# Fitting an antibody Fv to the loops of a cupin domain

This site on a cupin type-2 domain-containing protein poses a mixed chemical problem. It consists mostly of loops, where aromatic rings lie among acidic side chains, a lysine and exposed backbone. An antibody has to cover the rings without leaving the polar groups short of partners or water.

Target: MPPAKINLAEKLNQFTEHWSPKIIAPYEDYQFKLAKLKGEFVWHSHPESDEAFLVLDGVLRLDFRDGSVSVGQGEMLVVPKGVEHKPSAEFPCQVMVLVRAGTVNTGNAPVSELTSDPTASI

Starting Fv: VH: QVQLVQSGAEVKKPGSSVKVSCKASGYTSSHHFVHWVRQAPGQGLEWMGEILMAPGLTDYNQRFKGRVTITADESTSTAYMELSSLRSEDTAVYYCARDDGTVADVLSIWGQGTLVTVSS VL: DIVMTQTPLSLSVTPGQPASISCRSSQSLLSFLGKQALHWYLQKPGQSPQLLIYEASNRFSGVPDRFSGSGSGTDFTLKISRVEAEDVGVYYCMQTYHIRYTFGQGTKLEIK

Folding the sequences together gives this model.
């Protein structure tokens, strides 16, 4: 039997939280996650994982200490492990994220009210 | 099933500040926005800003030019809106609102409103 | 800011007759994933606003089927097939396409 496909739009309709990535599929020791983003997040880094962003809708801005990059629909960017960044979105933005299993959304920033459950799946 | 209960009416002098509270009761989730909307007497609805209850991320209507500050206390499920340098035209009913977890970003749950009267 | 323009601003309707309210946005409210980020609210006298229609055409839970929404892009319409006395109040459209929400001016509906 062939593997089941995943419809991203259908998965995006299954949650309403923002800044709360949801696991949709494993990929080796990484996970594909979906997230809804709007407004500004916090500066953080992921010391033990690269983090790929693929923008499905809207525009994601990634601020780095030495510049900023805007990532639009159908574009992607990989933040290397250890690189500090601050994501933001002026329009509601929907992304797919690829990151190591167990990676926390706030990364190396202090655990706070911003920190979401890294094991949440849909 | 989520209900938003706001603090009571206030009478303020021009130049002062007001802080309105909005407490969620019943079933709640941490990563949803709470919005503030005001309505001057006989006028339409005006969006003031929003806060993500956890992690406390905010965005504001630029018309208020830094006079509005929205904060949250996740431990009590309470959002606050503070409006400073009050003027008579700030007399309005102030509402908090949020989604009910079924459709993101759509304001389906509203508080009862808080009348703020600014009189000289 | 996205400007939302409602017409008419006031509407007087005989009970049982239809009503129609228009909302036009200054830019398209269609997301790249195909959602219309336009919603309709009713504010009954002395009450908080209540959601009627979300994403242009979906009735919210508990809203009677005499309410319907249509339109796309920049032009949207709320229709009431048979106005009842309980429908009096002010109707607002609102966009969530941009993170800074905006409302139309409102349409006051009265019964003749």
């Amino acid at each position: 039997m062939p593997p089941a496909k995943i419809n991203l739009a259908e998965k995006l309709n299954q949650f309403t939280e923002h800044w709360s990535p949801k696991i949709i599929a494993p990929y080796e020791d990484y996970q594909f996650k979906l997230a809804k983003l709007k407004g500004e997040f916090v500066w953080h880094s992921h010391p033990e994982s690269d983090e790929a962003f693929l923008v499905l809708d809207g525009v994601l801005r990634l601020d780095f200490r030495d510049g900023s990059v805007s990532v639009g629909q159908g574009e992607m960017l990989v933040v290397p492990k250890g690189v500090e960044h601050k994501p933001s979105a002026e329009f509601p933005c929907q992304v797919m994220v690829l990151v190591r299993a167990g990676t926390v959304n706030t990364g190396n920033a202090p655990v706070s009210e911003l920190t979401s459950d890294p094991t949440a799946s849909i | 099933q989520v209900q938003l209960v706001q603090s009571g009416a206030e009478v303020k002098k021009p130049g002062s500040s007001v802080k309105v509270s909005c407490k969620a009761s019943g079933y709640t989730s941490s990563h949803h926005f709470v919005h503030w909307v005001r309505q001057a007497p006989g006028q339409g609805l005006e969006w003031m800003g929003e806060i993500l209850m956890a992690p406390g991320l905010t965005d504001y209507n630029q018309r208020f030019k830094g006079r509005v500050t929205i904060t949250a206390d996740e431990s009590t499920s309470t959002a606050y809106m503070e409006l400073s340098s009050l003027r008579s035209e700030d007399t309005a009913v102030y509402y908090c609102a949020r989604d009910d977890g079924t459709v993101a970003d759509v304001l389906s749950i509203w508080g009862q409103g808080t009348l703020v009267t600014v009189s000289s | 800011d996205i400007v939302m323009t409602q017409t008419p601003l006031s509407l007087s309707v005989t009970p049982g007759q239809p009503a129609s309210i228009s909302c036009r946005s200054s830019q398209s409210l269609l997301s790249f994933l195909g959602k219309q980020a336009l919603h309709w609210y009713l504010q009954k006298p002395g009450q908080s606003p209540q959601l009627l229609i979300y994403e242009a055409s979906n009735r919210f839970s508990g809203v009677p089927d005499r309410f319907s929404g249509s339109g796309s892009g920049t032009d949207f319409t709320l229709k009431i097939s048979r106005v009842e006395a309980e429908d009096v109040g002010v109707y607002y459209c609102m966009q969530t396409y941009h993170i800074r929400y905006t409302f139309g001016q409102g349409t006051k509906l009265e019964i003749k």

Every structure and outcome here is computed, not measured. Residues are numbered sequentially along each chain.

At the start, heavy-chain CDR-H1 lies along target T16 to S20, and CDR-H2 reaches target W19, F41 and L114. Heavy-chain E50 and D105 form salt bridges with target K38, while the light chain sits around target D57 and E90 to P92.

## Light-chain Y101->E

Light-chain Y101->E gives a better predicted binder and is carried forward. The CDR-L3 tyrosine hydrogen-bonds to target K38, whereas glutamate has no persistent partner, and a bond from light-chain K35 to target N13 also disappears. The contacts do not explain the gain, though longer-range attraction to target K38 might contribute.

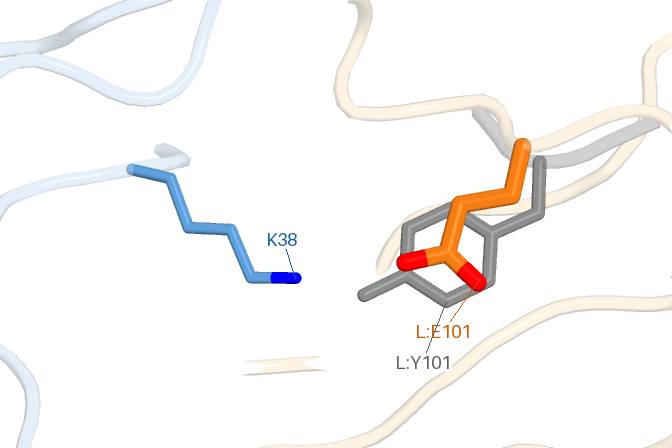
Light-chain Y101->E beside target K38, with the old side chain gray, the new one orange and the target blue. Here and below, any dashes link polar atoms that lie close in one sampled model; the description keeps to bonds found in a majority of the models.

## Heavy-chain G101->K

With heavy-chain G101->K, predicted binding is essentially unchanged, so glycine stays. Either residue only grazes target T16, suggesting that this CDR-H3 position has room for a long, charged side chain but offers it no partner.

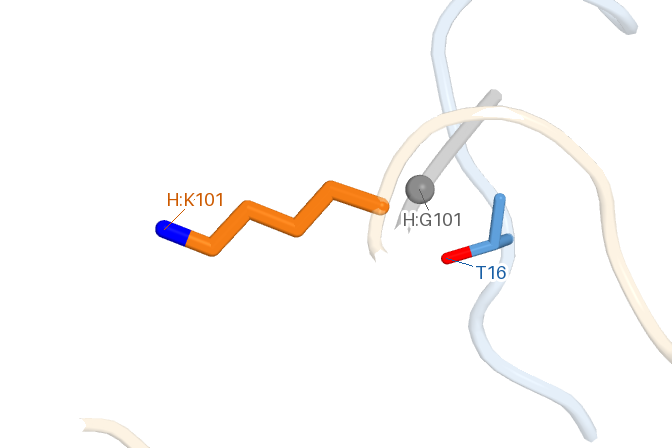
Heavy-chain G101->K near target T16.

## Heavy-chain H31->Y/P55->Y

The heavy-chain H31->Y/P55->Y mutant is a far better predicted binder and becomes the best design so far. In CDR-H1, tyrosine keeps histidine's main-chain hydrogen bond to target H18 and its packing against E17, S20 and S116. It gives up packing against target H18 and W19, but extends hydrogen bonding from the backbone of L114 to that of T115 and S116.

In CDR-H2, proline rests against target E113 alone. Its replacement lies against target W19, F41, T106, L114 and T115, and hydrogen-bonds to N105 and the S116 backbone. Heavy-chain E74 also loses a close like-charge approach to target E113. Covering the aromatic patch is a plausible source of the gain, but neither mutation is tested alone.

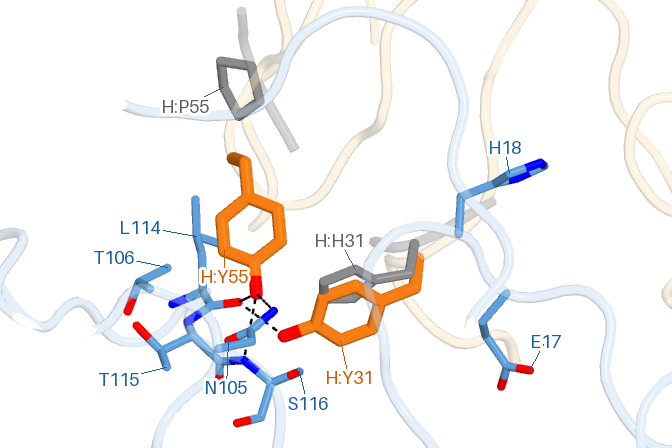
Heavy-chain H31->Y/P55->Y among target E17, H18, N105, T106 and L114 to S116.

## Light-chain S31->G

Light-chain S31->G leaves predicted binding about the same and is not kept. The CDR-L1 serine's hydrogen bond to target D57 goes, and neighbouring light-chain F32 trades its own D57 bond and Q73 contact for packing against target L12, D57 and Q94. The new packing may offset the lost bonds.

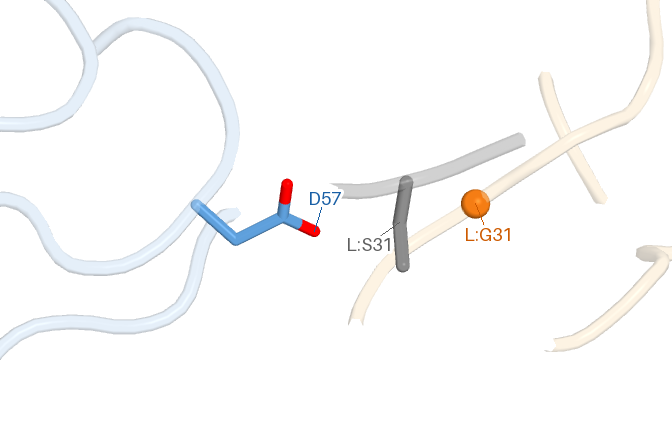
Light-chain S31->G beside target D57.

## Heavy-chain L57->V/light-chain H98->Q

Heavy-chain L57->V/light-chain H98->Q makes a comparable predicted binder, and neither mutation is retained. The shorter valine meets target G39 and E40 instead of the W19 and F41 rings. In CDR-L3, glutamine stays against target F91 but lacks histidine's contacts with E90, and light-chain I99 loses its main-chain bond to that residue. These particular contacts seem dispensable, although the two mutations could mask each other.

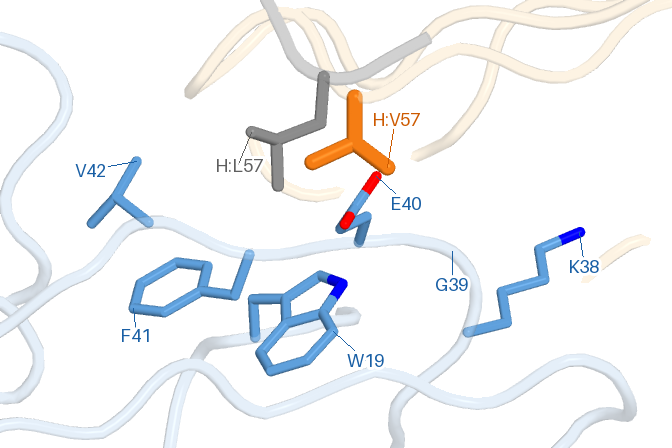
Heavy-chain L57->V with target W19 and K38 to V42.

## Heavy-chain F33->M

Predicted binding holds steady with heavy-chain F33->M, and phenylalanine remains. Methionine fits against target H18 and K38 as the ring does, while nearby heavy-chain residues gain and lose some contacts. A long, flexible hydrophobic side chain can apparently stand in at this CDR-H1 position.

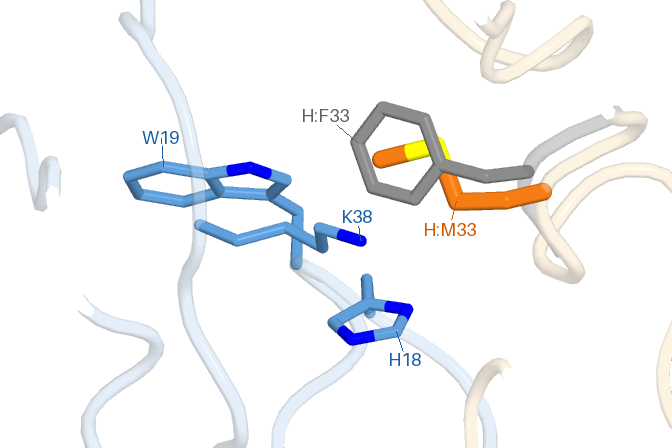
Heavy-chain F33->M with target H18, W19 and K38.

## Heavy-chain S29->A/light-chain Y97->F

Heavy-chain S29->A/light-chain Y97->F has no clear effect on predicted binding and is set aside. The CDR-H1 serine only brushes target E17, and alanine makes no lasting contact. In CDR-L3, phenylalanine meets target F91 just as tyrosine does, so the hydroxyl probably adds little.

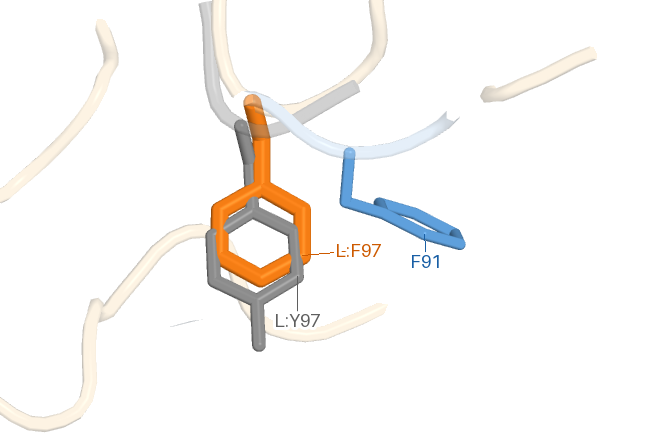
Light-chain Y97->F beside target F91.

## Heavy-chain Y31->F

After heavy-chain Y31->F, predicted binding is about unchanged, and tyrosine stays. The hydrogen bonds to the backbone of target L114, T115 and S116 vanish, while packing against E17, S20 and S116 and the main-chain bond to H18 persist. However attractive the hydroxyl's bonds look, they may only repay the cost of removing it from water.

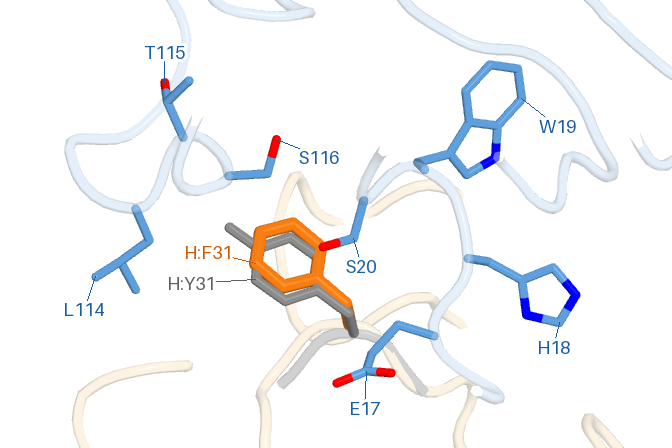
Heavy-chain Y31->F with target E17 to S20 and L114 to S116.

## Light-chain Y97->L

Light-chain Y97->L yields a poorer predicted binder and is dropped. Tyrosine sits against target F91, but leucine scarcely reaches F91 or P92. Heavy-chain D105 also loses packing with target K38, and light-chain S31 its bond to target D57. Since phenylalanine is tolerated here, the reach and flat face of a ring seem to be what matters.

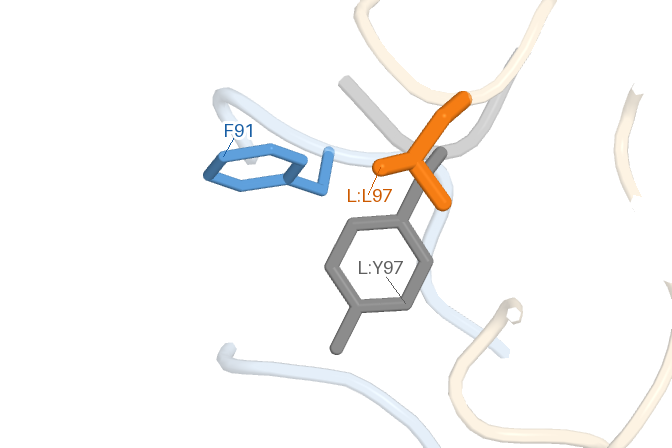
Light-chain Y97->L beside target F91.

## Heavy-chain Y31->L

Predicted binding is reduced by heavy-chain Y31->L, so tyrosine is retained. Leucine keeps the contacts with target E17, H18, S20 and S116 and loses the backbone bonds to L114 through S116. Phenylalanine does the same without penalty, so the contacts alone cannot explain the difference. A flat ring may fill this space better than a branched side chain.

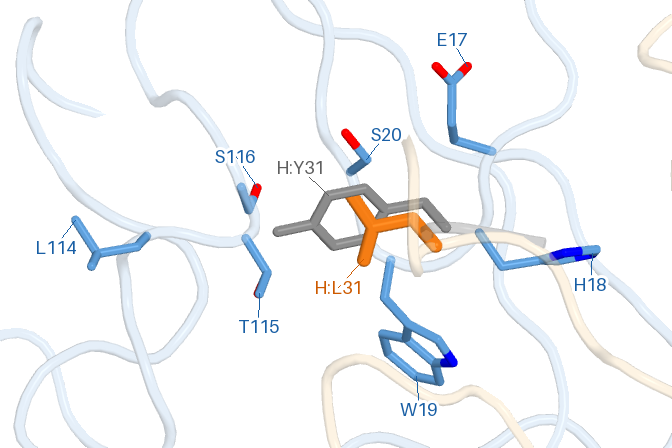
Heavy-chain Y31->L with target E17 to S20 and L114 to S116.

## Light-chain F32->D

Light-chain F32->D improves predicted binding, making this mutant the best design so far. Aspartate preserves the backbone hydrogen bond to target D57 and the contact with Q73, and adds packing against D57 and a hydrogen bond to the G58 backbone. It also brings two negative charges together, and bonds from light-chain S31 to target D57 and heavy-chain Y31 to target L114 are lost. Presumably the fit of a small polar group to this backbone outweighs those costs.

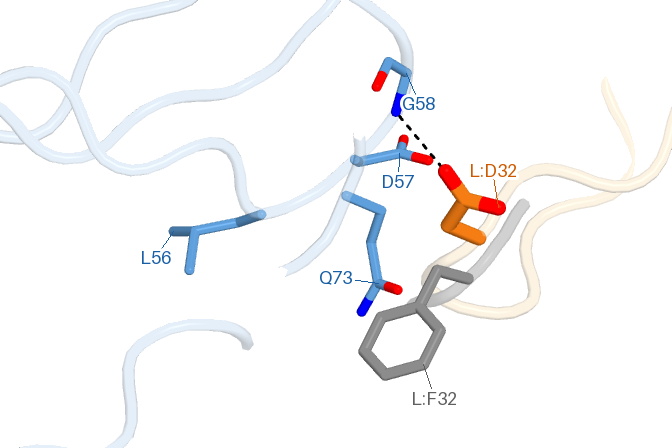
Light-chain F32->D with target L56, D57, G58 and Q73.

## Heavy-chain M53->P/Y55->F

Heavy-chain M53->P/Y55->F leaves predicted binding roughly level and is not adopted. In CDR-H2, methionine has no regular contact, and proline only skims target L114. Phenylalanine still covers target W19, F41 and T106, but loses the L114 contact and the hydrogen bond to N105. Unless proline compensates, the ring appears to supply most of what tyrosine offers.

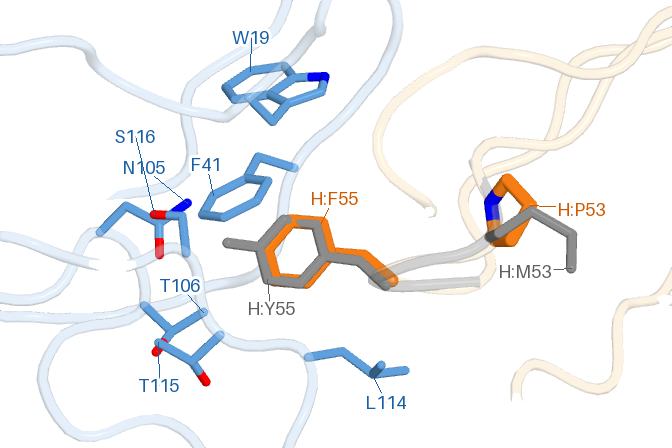
Heavy-chain M53->P/Y55->F with target W19, F41, N105, T106 and L114 to S116.

## Heavy-chain E50->D/D99->Y

The heavy-chain E50->D/D99->Y mutant is a far poorer predicted binder and is discarded. Beforehand, E50 in CDR-H2 forms a salt bridge with target K38, and D99 in CDR-H3 hydrogen-bonds to target T16. The mutant cannot be placed reliably on the target, so its contacts are unknown. The shorter acid may fall short of the lysine, the tyrosine may crowd the interface, or both.

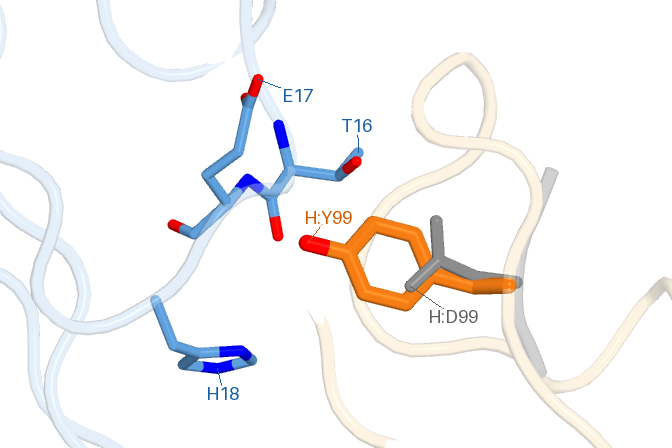
Heavy-chain D99->Y, overlaid on the earlier design's pose, near target T16, E17 and H18.

## Heavy-chain M53->P/light-chain D32->F

With heavy-chain M53->P/light-chain D32->F, predicted binding is reduced, and the pair is left behind. Proline, like methionine, makes no sustained contact. Restoring phenylalanine removes the bond to target G58 and the packing against D57, although light-chain I99 gains contact with target F91. The reversal is the likelier cause, given that the opposite mutation helps on its own.

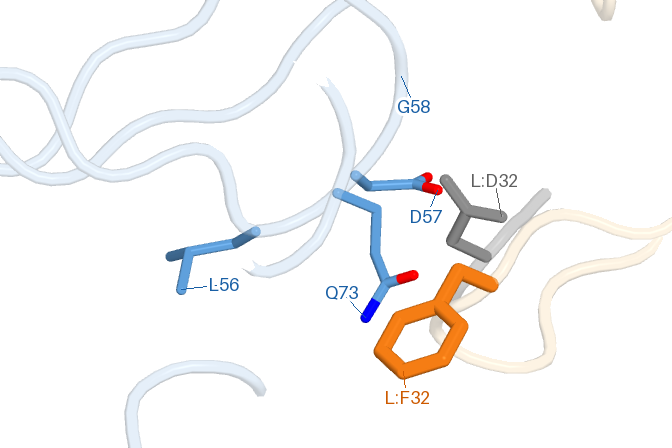
Light-chain D32->F with target L56, D57, G58 and Q73.

## Heavy-chain T102->W

Heavy-chain T102->W produces a poorer predicted binder, so threonine stays. Both residues make only glancing contact with target T16. Heavy-chain D99 loses its hydrogen bond to that threonine, while heavy-chain Y31 regains one to target L114. The bulky indole may disturb CDR-H3 without adding useful packing.

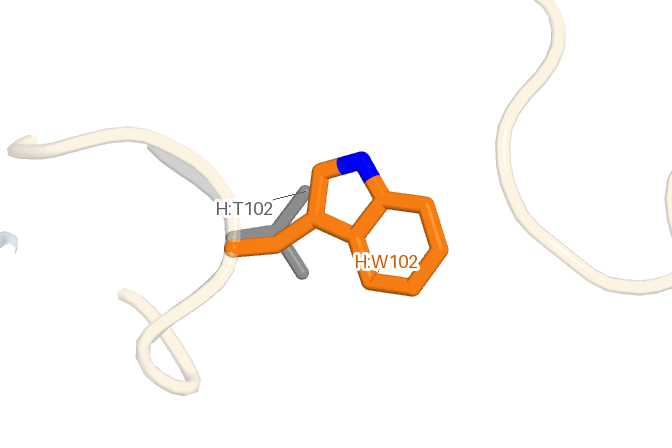
Heavy-chain T102->W, with no target residue near enough to draw.

## Heavy-chain F33->I

Heavy-chain F33->I sharply reduces predicted binding and is not kept. Isoleucine still touches target H18 and K38, but contacts are lost in all three heavy-chain loops: H32 with target T16, L57 with target W19, and the D105 hydrogen bond to target H18. Because methionine is tolerated, loss of aromaticity is an unlikely explanation. Branching next to the backbone may instead displace the surrounding residues.

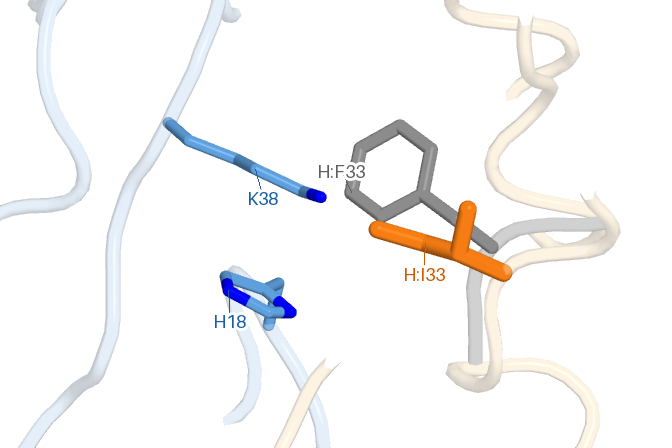
Heavy-chain F33->I with target H18 and K38.

## The resulting design

The best design overall carries heavy-chain H31->Y/P55->Y and light-chain F32->D/Y101->E. It is a far better predicted binder than the start, with a confidently modelled interface.

Final Fv: VH: QVQLVQSGAEVKKPGSSVKVSCKASGYTSSYHFVHWVRQAPGQGLEWMGEILMAYGLTDYNQRFKGRVTITADESTSTAYMELSSLRSEDTAVYYCARDDGTVADVLSIWGQGTLVTVSS VL: DIVMTQTPLSLSVTPGQPASISCRSSQSLLSDLGKQALHWYLQKPGQSPQLLIYEASNRFSGVPDRFSGSGSGTDFTLKISRVEAEDVGVYYCMQTYHIRETFGQGTKLEIK

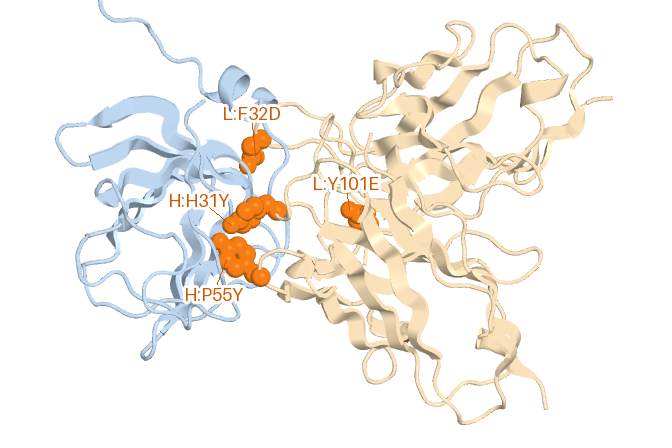
The final complex, with the target pale blue, the binder pale orange and side chains that differ from the start as orange spheres.

## What this target wants

The predictions favor aromatic rings at heavy-chain 31, against target E17, S20 and S116; at heavy-chain 55, over target W19 and F41; and at light-chain 97, beside target F91. Their hydroxyls appear optional. Heavy-chain 33 accepts phenylalanine or methionine against target H18 and K38.

Among polar positions, they favor aspartate over phenylalanine at light-chain 32, near the target G58 backbone, and glutamate over tyrosine at light-chain 101. Heavy-chain E50 and D99, facing target K38 and T16, are worth preserving, though they are only tested together. Heavy-chain D105 also pairs with target K38 but is never varied.

The changes to avoid are leucine in place of the rings at heavy-chain 31 and light-chain 97, isoleucine at heavy-chain 33, and tryptophan at heavy-chain 102, where extra bulk finds little target surface to cover.